# Side-chain swaps in a nanobody against a RelE/ParE family toxin

The target is a bacterial RelE/ParE family toxin from a type II toxin-antitoxin system.

Target sequence: MPSSFRMSAKAVEDLKLIGLFMLQRWGRDQRNTYLHKLDESFHLLSEQPFSGAVCDDIRRGYRVYHVGRHLIFYRLVASRVEIIRILHERMNVEGQMGDSKGR

Starting nanobody, numbered sequentially along the chain: QVQLQESGGGLVQAGGSLRLSCAASERISNNGRIGWFRQAPGREREFLAQILWAIGLPYYAESVKDRTTISRDNAKNTVYLEMNNLNADDTGIYFCAAGYGGSRPSAEDYDYWGQGTQVTVSS

Here is the predicted structure of the unmutated complex.
Amino acid sequence: MPSSFRMSAKAVEDLKLIGLFMLQRWGRDQRNTYLHKLDESFHLLSEQPFSGAVCDDIRRGYRVYHVGRHLIFYRLVASRVEIIRILHERMNVEGQMGDSKGR
Amino acid sequence: QVQLQESGGGLVQAGGSLRLSCAASERISNNGRIGWFRQAPGREREFLAQILWAIGLPYYAESVKDRTTISRDNAKNTVYLEMNNLNADDTGIYFCAAGYGGSRPSAEDYDYWGQGTQVTVSS
């Protein structure tokens, strides 16, 4: 089986909203180009899961990978990558993810 | 285990169009991908297009992207392939396939296959 990743329900919702925003603002071709960039990053993380920086101060065990204008938050579960959230780089990450206590 | 059923094949004239459907027996996963492939006699399966189910994100083989559209209908659990300006080289068996997670546009990355539908282009 090839490498794989899983998306949480919230990450799927994040991706749908990003797609809608891109479609409304710049049209279908730009939406698809950008979403492909995100999808390529998901594949990269599934193959090289340590590519993102550790961000335990947000959530223990999470890593973050920056692509375009977004941050991909993910973790390893039984050696499989789970994409948790896809948040815009200017969003209040703690508000979107909940409190971080710094660990 | 998902079962896939292609339909819409048959005889078409050169210069014409095809519109194929691929119905899945159960809900396609949010991480699922559906691909369309074809196989001419004596050749390996050729990737044509794939769609990421959750958001309808299409991806096309370079050789056919100018005349091909893949789409999905979430409510009907169905994926469609349209291809225009057909020629004799488009003759073959067309397959849909279901992948999971990080399936690449390659037949070996797809787990479940339909039985195929024959498309024959008269020259």
């Amino acid at each position: 089986m090839p490498s794989s990743f899983r998306m949480s329900a919230k990450a799927v919702e994040d991706l749908k909203l990003i797609g809608l925003f891109m479609l409304q603002r710049w049209g279908r071709d730009q939406r698809n180009t950008y979403l492909h960039k995100l999808d390529e990053s998901f594949h990269l993380l599934s193959e090289q899961p340590f590519s993102g920086a550790v961000c335990d101060d947000i959530r223990r065990g999470y890593r973050v990978y920056h692509v375009g204008r977004h941050l991909i938050f993910y973790r390893l579960v039984a050696s499989r990558v789970e994409i948790i959230r896809i948040l815009h780089e200017r969003m209040n990450v703690e508000g979107q993810m909940g409190d971080s206590k710094g660990r | 285990q998902v079962q896939l059923q292609e339909s819409g094949g048959g005889l078409v004239q050169a210069g014409g169009s095809l519109r194929l459907s691929c119905a899945a027996s159960e809900r396609i996963s949010n991480n699922g991908r559906i691909g369309w492939f074809r196989q001419a006699p004596g050749r390996e399966r050729e990737f044509l297009a794939q769609i990421l189910w959750a958001i309808g994100l299409p991806y096309y083989a370079e050789s056919v992207k100018d005349r091909t559209t893949i789409s999905r209908d979430n409510a009907k659990n169905t994926v469609y392939l349209e291809m225009n300006n057909l020629n004799a080289d488009d003759t073959g068996i067309y397959f849909c396939a279901a992948g999971y997670g990080g399936s690449r546009p390659s037949a070996e990355d797809y787990d479940y296959w339909g039985q195929g539908t024959q498309v024959t282009v008269s020259s």

All structures and binding outcomes described here are computed, not measured.

## Trial 1: Arg33Leu, Leu52Phe, Leu57Tyr and Asp111Ile

The model suggests that these four swaps leave affinity far lower than that of the starting design. Originally, binder Arg33 forms a salt bridge with target Asp39, and binder Leu57 rests against target Asn32, Leu35 and His36. The variant cannot be placed reliably, so lost charge and crowding by the new rings are only possible explanations.

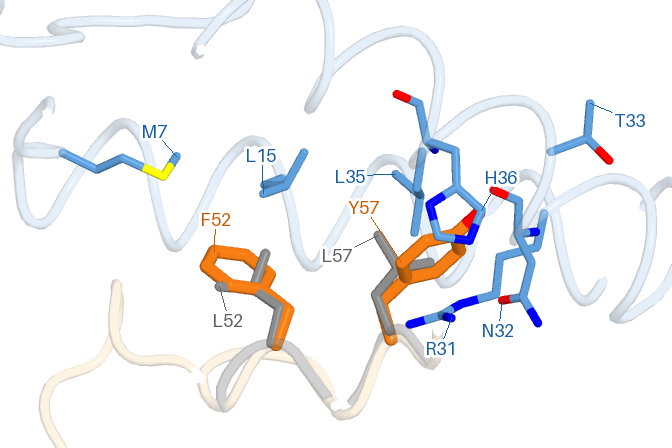
Leu57Tyr and Leu52Phe laid onto the earlier pose, with old side chains gray, new ones orange, and target residues including Leu15, Asn32, Leu35 and His36 blue. Throughout, dashed lines are the polar contacts of just the one model drawn; the text goes by what most predictions agree on, which may be fewer bonds.

## Trial 2: Ile28Leu

Predicted affinity following Ile28Leu increases greatly over the starting design, and the swap is kept. Neither side chain at this CDR1 position makes steady contact with the target. Nearby, binder Asn30 takes over from Asn31 in hydrogen bonding to the backbone of target Met7, while Asn31 moves from target Arg6 to Ser3 and Phe5. Binder Ile55 loses its backbone bond to target Arg31. The benefit may be indirect, arising from a resettled loop.

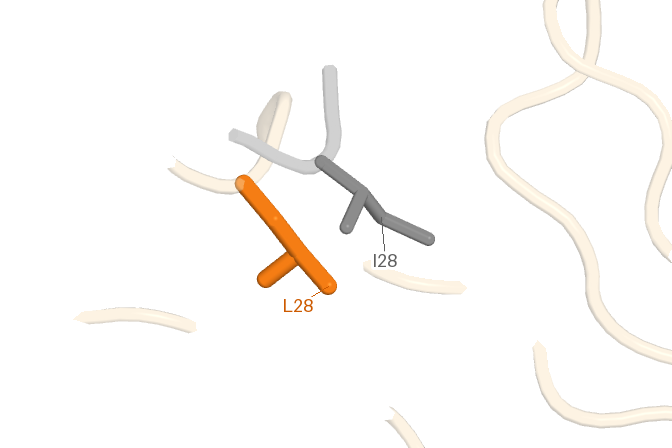
Ile28Leu, with no target residue near enough to draw.

## Trial 3: Ile55Glu, Leu57Arg, Tyr59Glu and Tyr112Phe

This variant is predicted to perform far worse than the best design so far. Binder Ile55, Leu57 and Tyr59 in CDR2 normally cover target Leu15, Lys16, Asn32, Leu35 and His36. Their charged replacements hold none of these, and the nanobody docks differently, with its Phe112 against target Arg69. Charge probably suits this partly hydrophobic surface poorly.

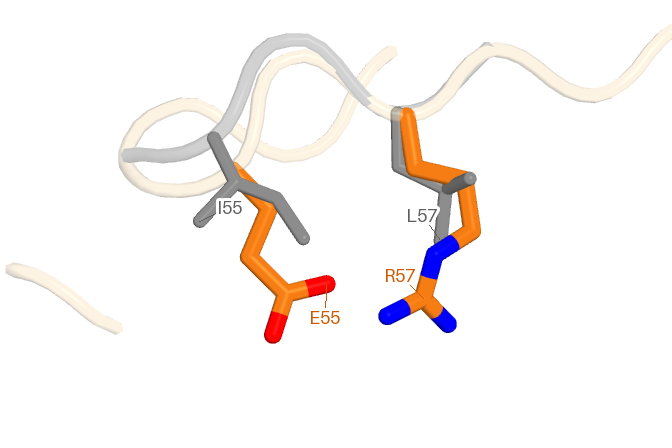
Ile55Glu and Leu57Arg, with the old binder laid onto the new pose and no target residue near enough to draw.

## Trial 4: Asn30His, Leu57Phe, Tyr59Leu and Tyr100Phe

With these swaps, modelled binding deteriorates sharply. All four original residues touch the target: binder Asn30 at target Met7 and Val12, binder Leu57 and Tyr59 around target His36, and binder Tyr100 at target Pro2 and Ser3. No dependable complex emerges, so the loss cannot be traced to one position.

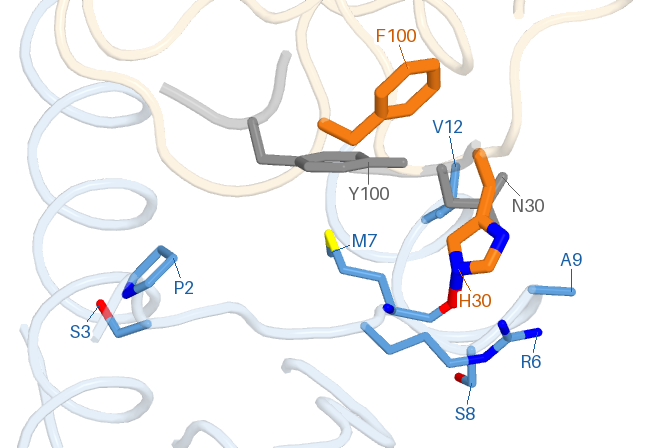
Asn30His and Tyr100Phe, with target residues including Pro2, Ser3, Met7 and Val12.

## Trial 5: Gly56Glu and Gly102Ser

The model suggests that Gly56Glu with Gly102Ser leaves affinity higher than before, and both are carried forward. Binder position 56, previously without steady contact, now hydrogen bonds through its backbone to target Arg31. So does binder Ile55, which gives up target Lys16. Binder Ser102, like the glycine, only grazes target His43. Replacing flexible glycines may steady the loops, although neither swap is tested alone.

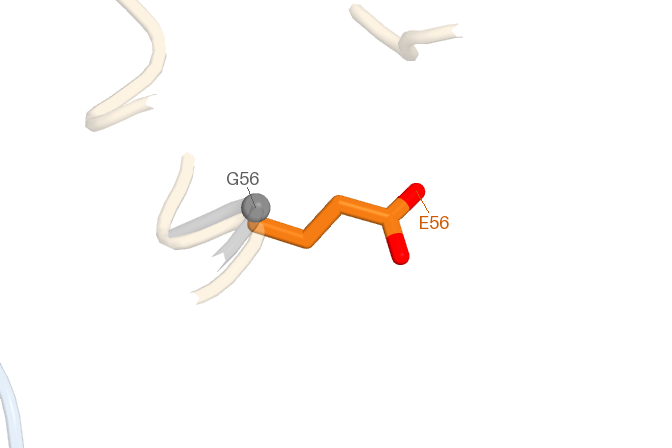
Gly56Glu, with no target residue near enough to draw.

## Trial 6: Leu52Tyr and Tyr59Thr

Computed affinity following Leu52Tyr and Tyr59Thr falls far below that of the best design so far. Binder Leu52 brushes target Asp39, and tyrosine adds only glancing contact with target Met7 and Leu15. Binder Thr59 scarcely reaches target His36, against which Tyr59 lies. Losing this ring contact may outweigh gains elsewhere, including a salt bridge from binder Arg104 to target Glu47.

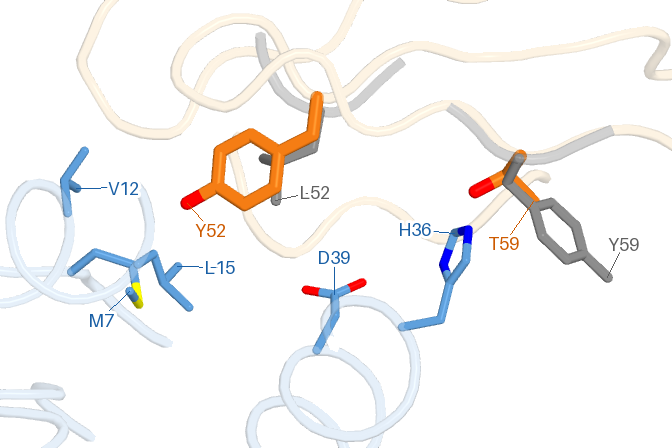
Leu52Tyr and Tyr59Thr beside target Met7, Val12, Leu15, His36 and Asp39.

## Trial 7: Asn30Gly

The Asn30Gly variant is predicted to perform on par with the best design so far, and it is not adopted. Glycine loses the hydrogen bond to the backbone of target Met7 and most of the packing on target Met7 and Val12. Binder Glu56 also releases target Arg31. New contacts may compensate, as binder Ile55 meets target Lys16 and binder Tyr59 bonds to target Asp39.

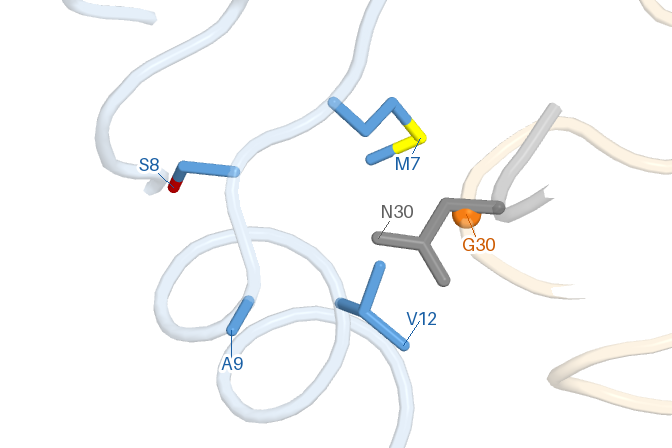
Asn30Gly beside target Met7, Ser8, Ala9 and Val12.

## Trial 8: Ala54Ser, Ile55Val, Gly101Thr and Ser103Gly

For this variant, binding is expected to deteriorate. Binder position 54 loosens its hold on target Val12, binder position 103 leaves target Glu40, and binder Glu56 loses its bond to target Arg31. These losses appear to matter more than the added packing of binder Val55 on target Lys16 and Leu35, or of binder Thr101 on target Ser4.

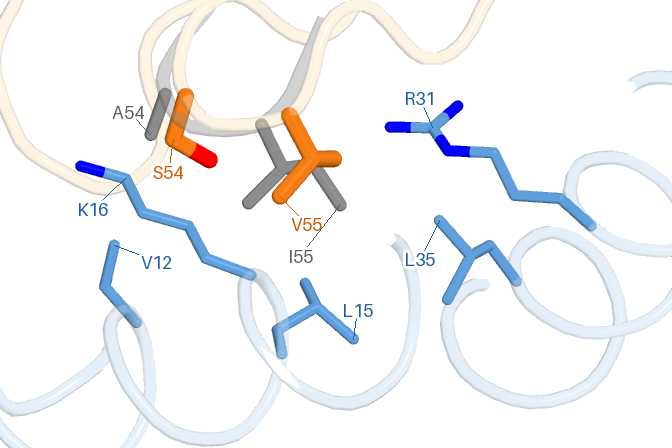
Ile55Val and Ala54Ser beside target Val12, Leu15, Lys16, Arg31 and Leu35.

## Trial 9: Leu57Trp

The model suggests that Leu57Trp alone leaves affinity far lower than before. Leucine fits along the target helix at Asn32, Leu35 and His36, whereas the tryptophan variant has no reliable placement. The rigid indole is probably too large for this site.

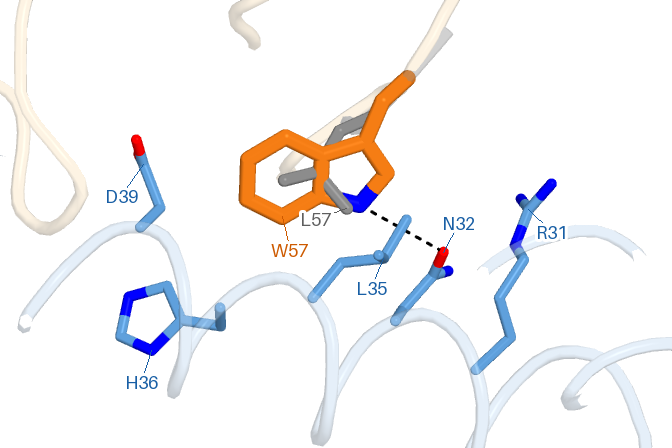
Leu57Trp beside target Arg31, Asn32, Leu35, His36 and Asp39.

## Trial 10: Asn30Leu and Arg33Tyr

Predicted affinity following Asn30Leu and Arg33Tyr decreases steeply. Binder Leu30 lies against target Ala9 and Val12 but lacks the asparagine's bond to the backbone of target Met7. Binder Tyr33 replaces the salt bridge with hydrogen bonds to target Asp39 and His43. Since glycine is tolerated at position 30, the lost charge is the likelier cause, though leucine may carry its own cost.

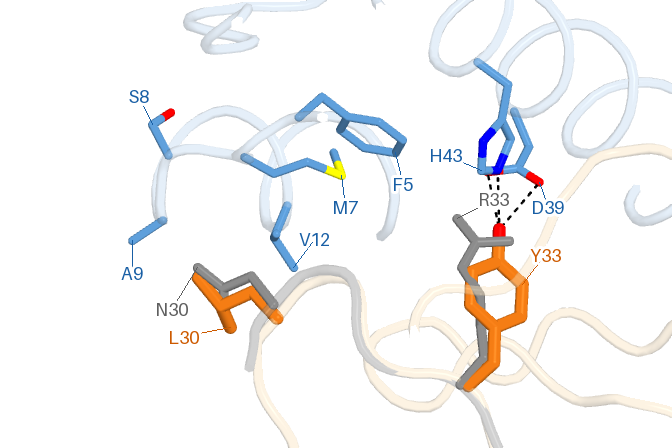
Asn30Leu and Arg33Tyr, with target residues including Met7, Ala9, Val12, Asp39 and His43.

## Trial 11: Asn31Val

In the model, Asn31Val performs about as well as the best design so far, which keeps its asparagine. Valine cannot hydrogen bond to the backbone of target Phe5, but it still touches that residue and adds target Arg6, while binder Asn30 loses packing on target Met7. Nonpolar contact seems roughly to repay these losses.

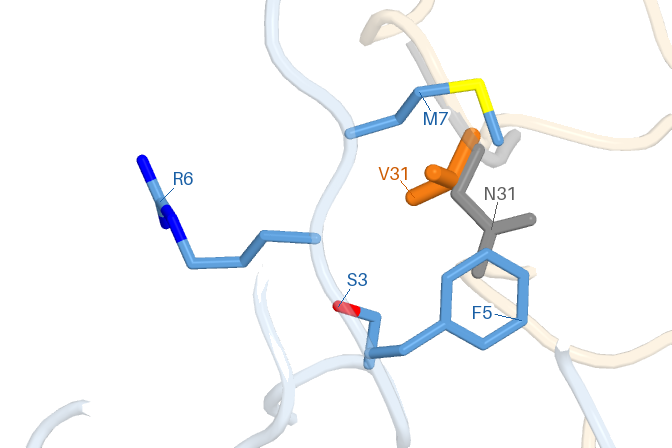
Asn31Val beside target Ser3, Phe5, Arg6 and Met7.

## Trial 12: Leu52Val, Leu57Thr, Tyr100Phe and Ser102Arg

With these four swaps, predicted binding deteriorates severely. Of the original binder residues, only Leu57 is firmly seated, while the others skim target Asp39 or His43. A short, polar threonine may cover target Leu35 poorly, but the variant's position is too uncertain to confirm this.

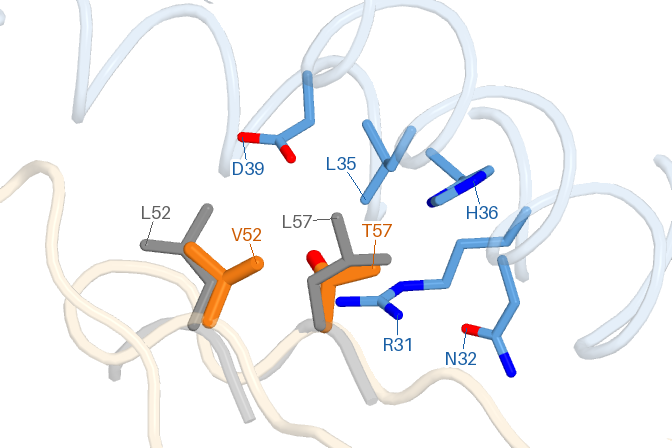
Leu57Thr and Leu52Val beside target Arg31, Asn32, Leu35, His36 and Asp39.

## Trial 13: Arg33Met and Tyr59Arg

The model suggests that Arg33Met with Tyr59Arg leaves affinity much lower. Binder Arg59 preserves the packing on target His36 and adds a hydrogen bond to it. Uncharged binder Met33, however, has no lasting contact, which again points to the salt bridge with target Asp39 without isolating it.

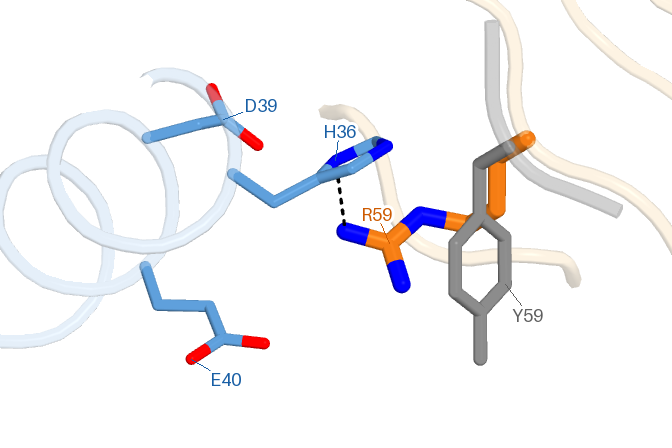
Tyr59Arg beside target His36, Asp39 and Glu40.

## Trial 14: Ala54Ile and Glu56Gly

Computed affinity following Ala54Ile and Glu56Gly decreases greatly. Binder Ile54 touches target Val12 as alanine does, so its bulk finds no new partner. Restoring glycine at binder position 56 removes the backbone bond to target Arg31. Either crowding or a looser CDR2 could be responsible.

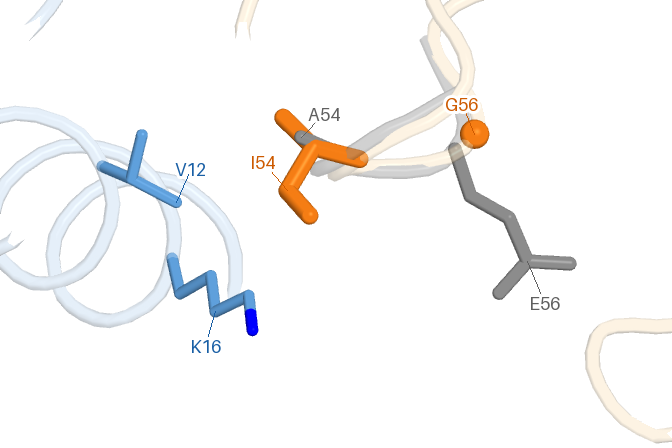
Ala54Ile and Glu56Gly beside target Val12 and Lys16.

## Trial 15: Trp53Val, Gly99Lys, Ser102Thr and Pro105Ser

This variant is predicted to perform better than the best design so far, and all four swaps are kept. Where serine only grazes target His43, binder Thr102, with its extra methyl group, packs against target Phe5 and His43. The other three positions have no steady contact before or after. Elsewhere, binder Leu57 and Tyr59 engage target Asp39, and binder Arg104 settles on target His43. Threonine offers the most direct explanation, but the other swaps may help by reshaping the loops.

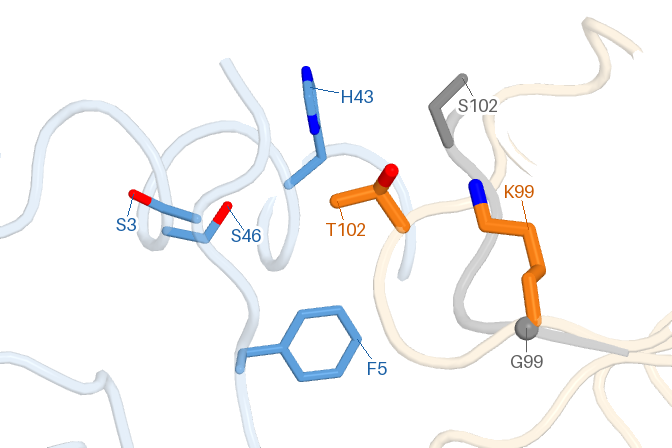
Ser102Thr and Gly99Lys beside target Ser3, Phe5, His43 and Ser46.

## Trial 16: Ile55Trp

For Ile55Trp, binding is expected to deteriorate greatly. Tryptophan retains the contact with target Leu15 and the backbone bond to target Arg31, and also reaches target Met7, Asp39 and Phe42. Binder Asn30 loses its packing on target Met7. The contacts do not explain so large a decline, although accommodating the ring may impose strain.

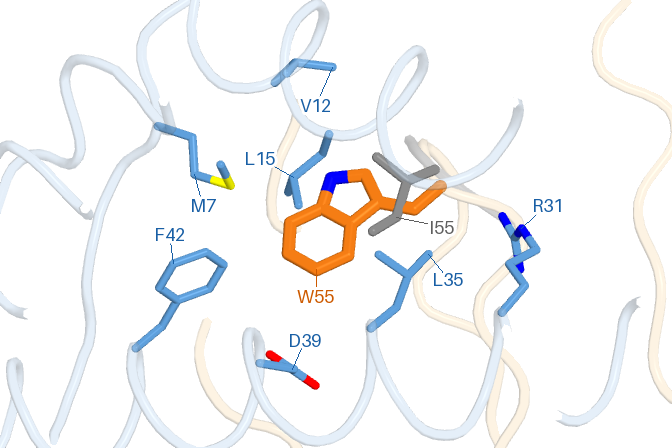
Ile55Trp, with target residues including Met7, Leu15, Arg31, Asp39 and Phe42.

## Trial 17: Leu57Asn and Arg104Pro

The model suggests that Leu57Asn with Arg104Pro leaves affinity far lower than before. Binder Asn57 keeps target Leu35 but loses Asn32, His36 and Asp39, and binder Pro104 does not hold target His43. Hydrogen bonds from the binder's Pro58 backbone to target His36, and from its Tyr59 to target Asp39, also disappear. Leucine may therefore help to seat its neighbours.

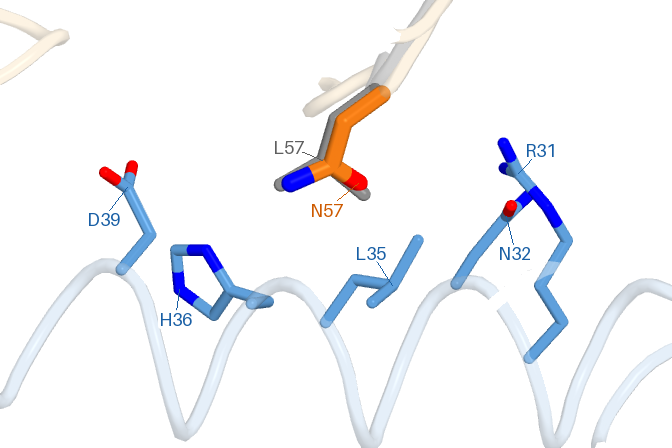
Leu57Asn beside target Arg31, Asn32, Leu35, His36 and Asp39.

## The final design and what the predictions favor

The best design overall comes from trial 15 and is predicted to bind far better than the start. It carries Ile28Leu, Trp53Val, Gly56Glu, Gly99Lys, Gly102Thr and Pro105Ser.

Final sequence: QVQLQESGGGLVQAGGSLRLSCAASERLSNNGRIGWFRQAPGREREFLAQILVAIELPYYAESVKDRTTISRDNAKNTVYLEMNNLNADDTGIYFCAAKYGTSRSSAEDYDYWGQGTQVTVSS

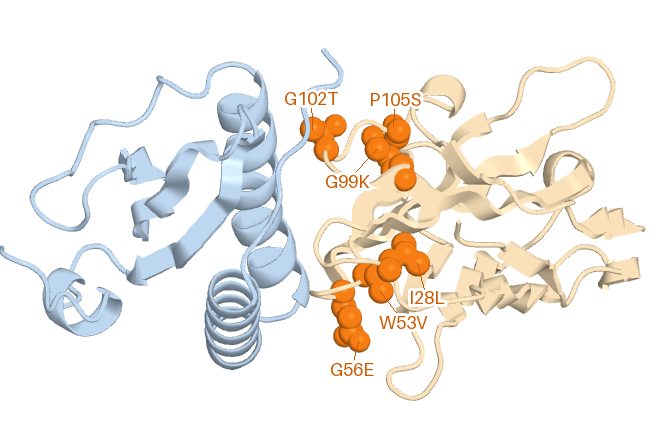
The final complex, with the target pale blue, the binder pale orange and the side chains that differ from the start as orange spheres.

In this confidently modelled interface, the predictions favor medium-sized aliphatic side chains in CDR2: binder Ile55 against target Leu15, and binder Leu57 along target Asn32, Leu35, His36 and Asp39. They also favor a positive binder Arg33 opposite target Asp39, and an aromatic binder Tyr59 that lies on target His36 and bonds to the same aspartate. The evidence for these last two comes from combined swaps.

Around this core, they favor leucine at binder position 28, a binder backbone at 55 and 56 that bonds to target Arg31, and binder Thr102 and Arg104 against target His43. Binder Asn30 and Asn31 bond to the target backbone, yet tolerate glycine and valine respectively. Binder Arg72 lies near the like charge of target Lys16, an untested possible weakness.

The predictions argue against tryptophan at binder position 55 or 57, and against combinations that neutralize position 33, remove the ring at 59, or put aromatic, polar or charged residues at 57.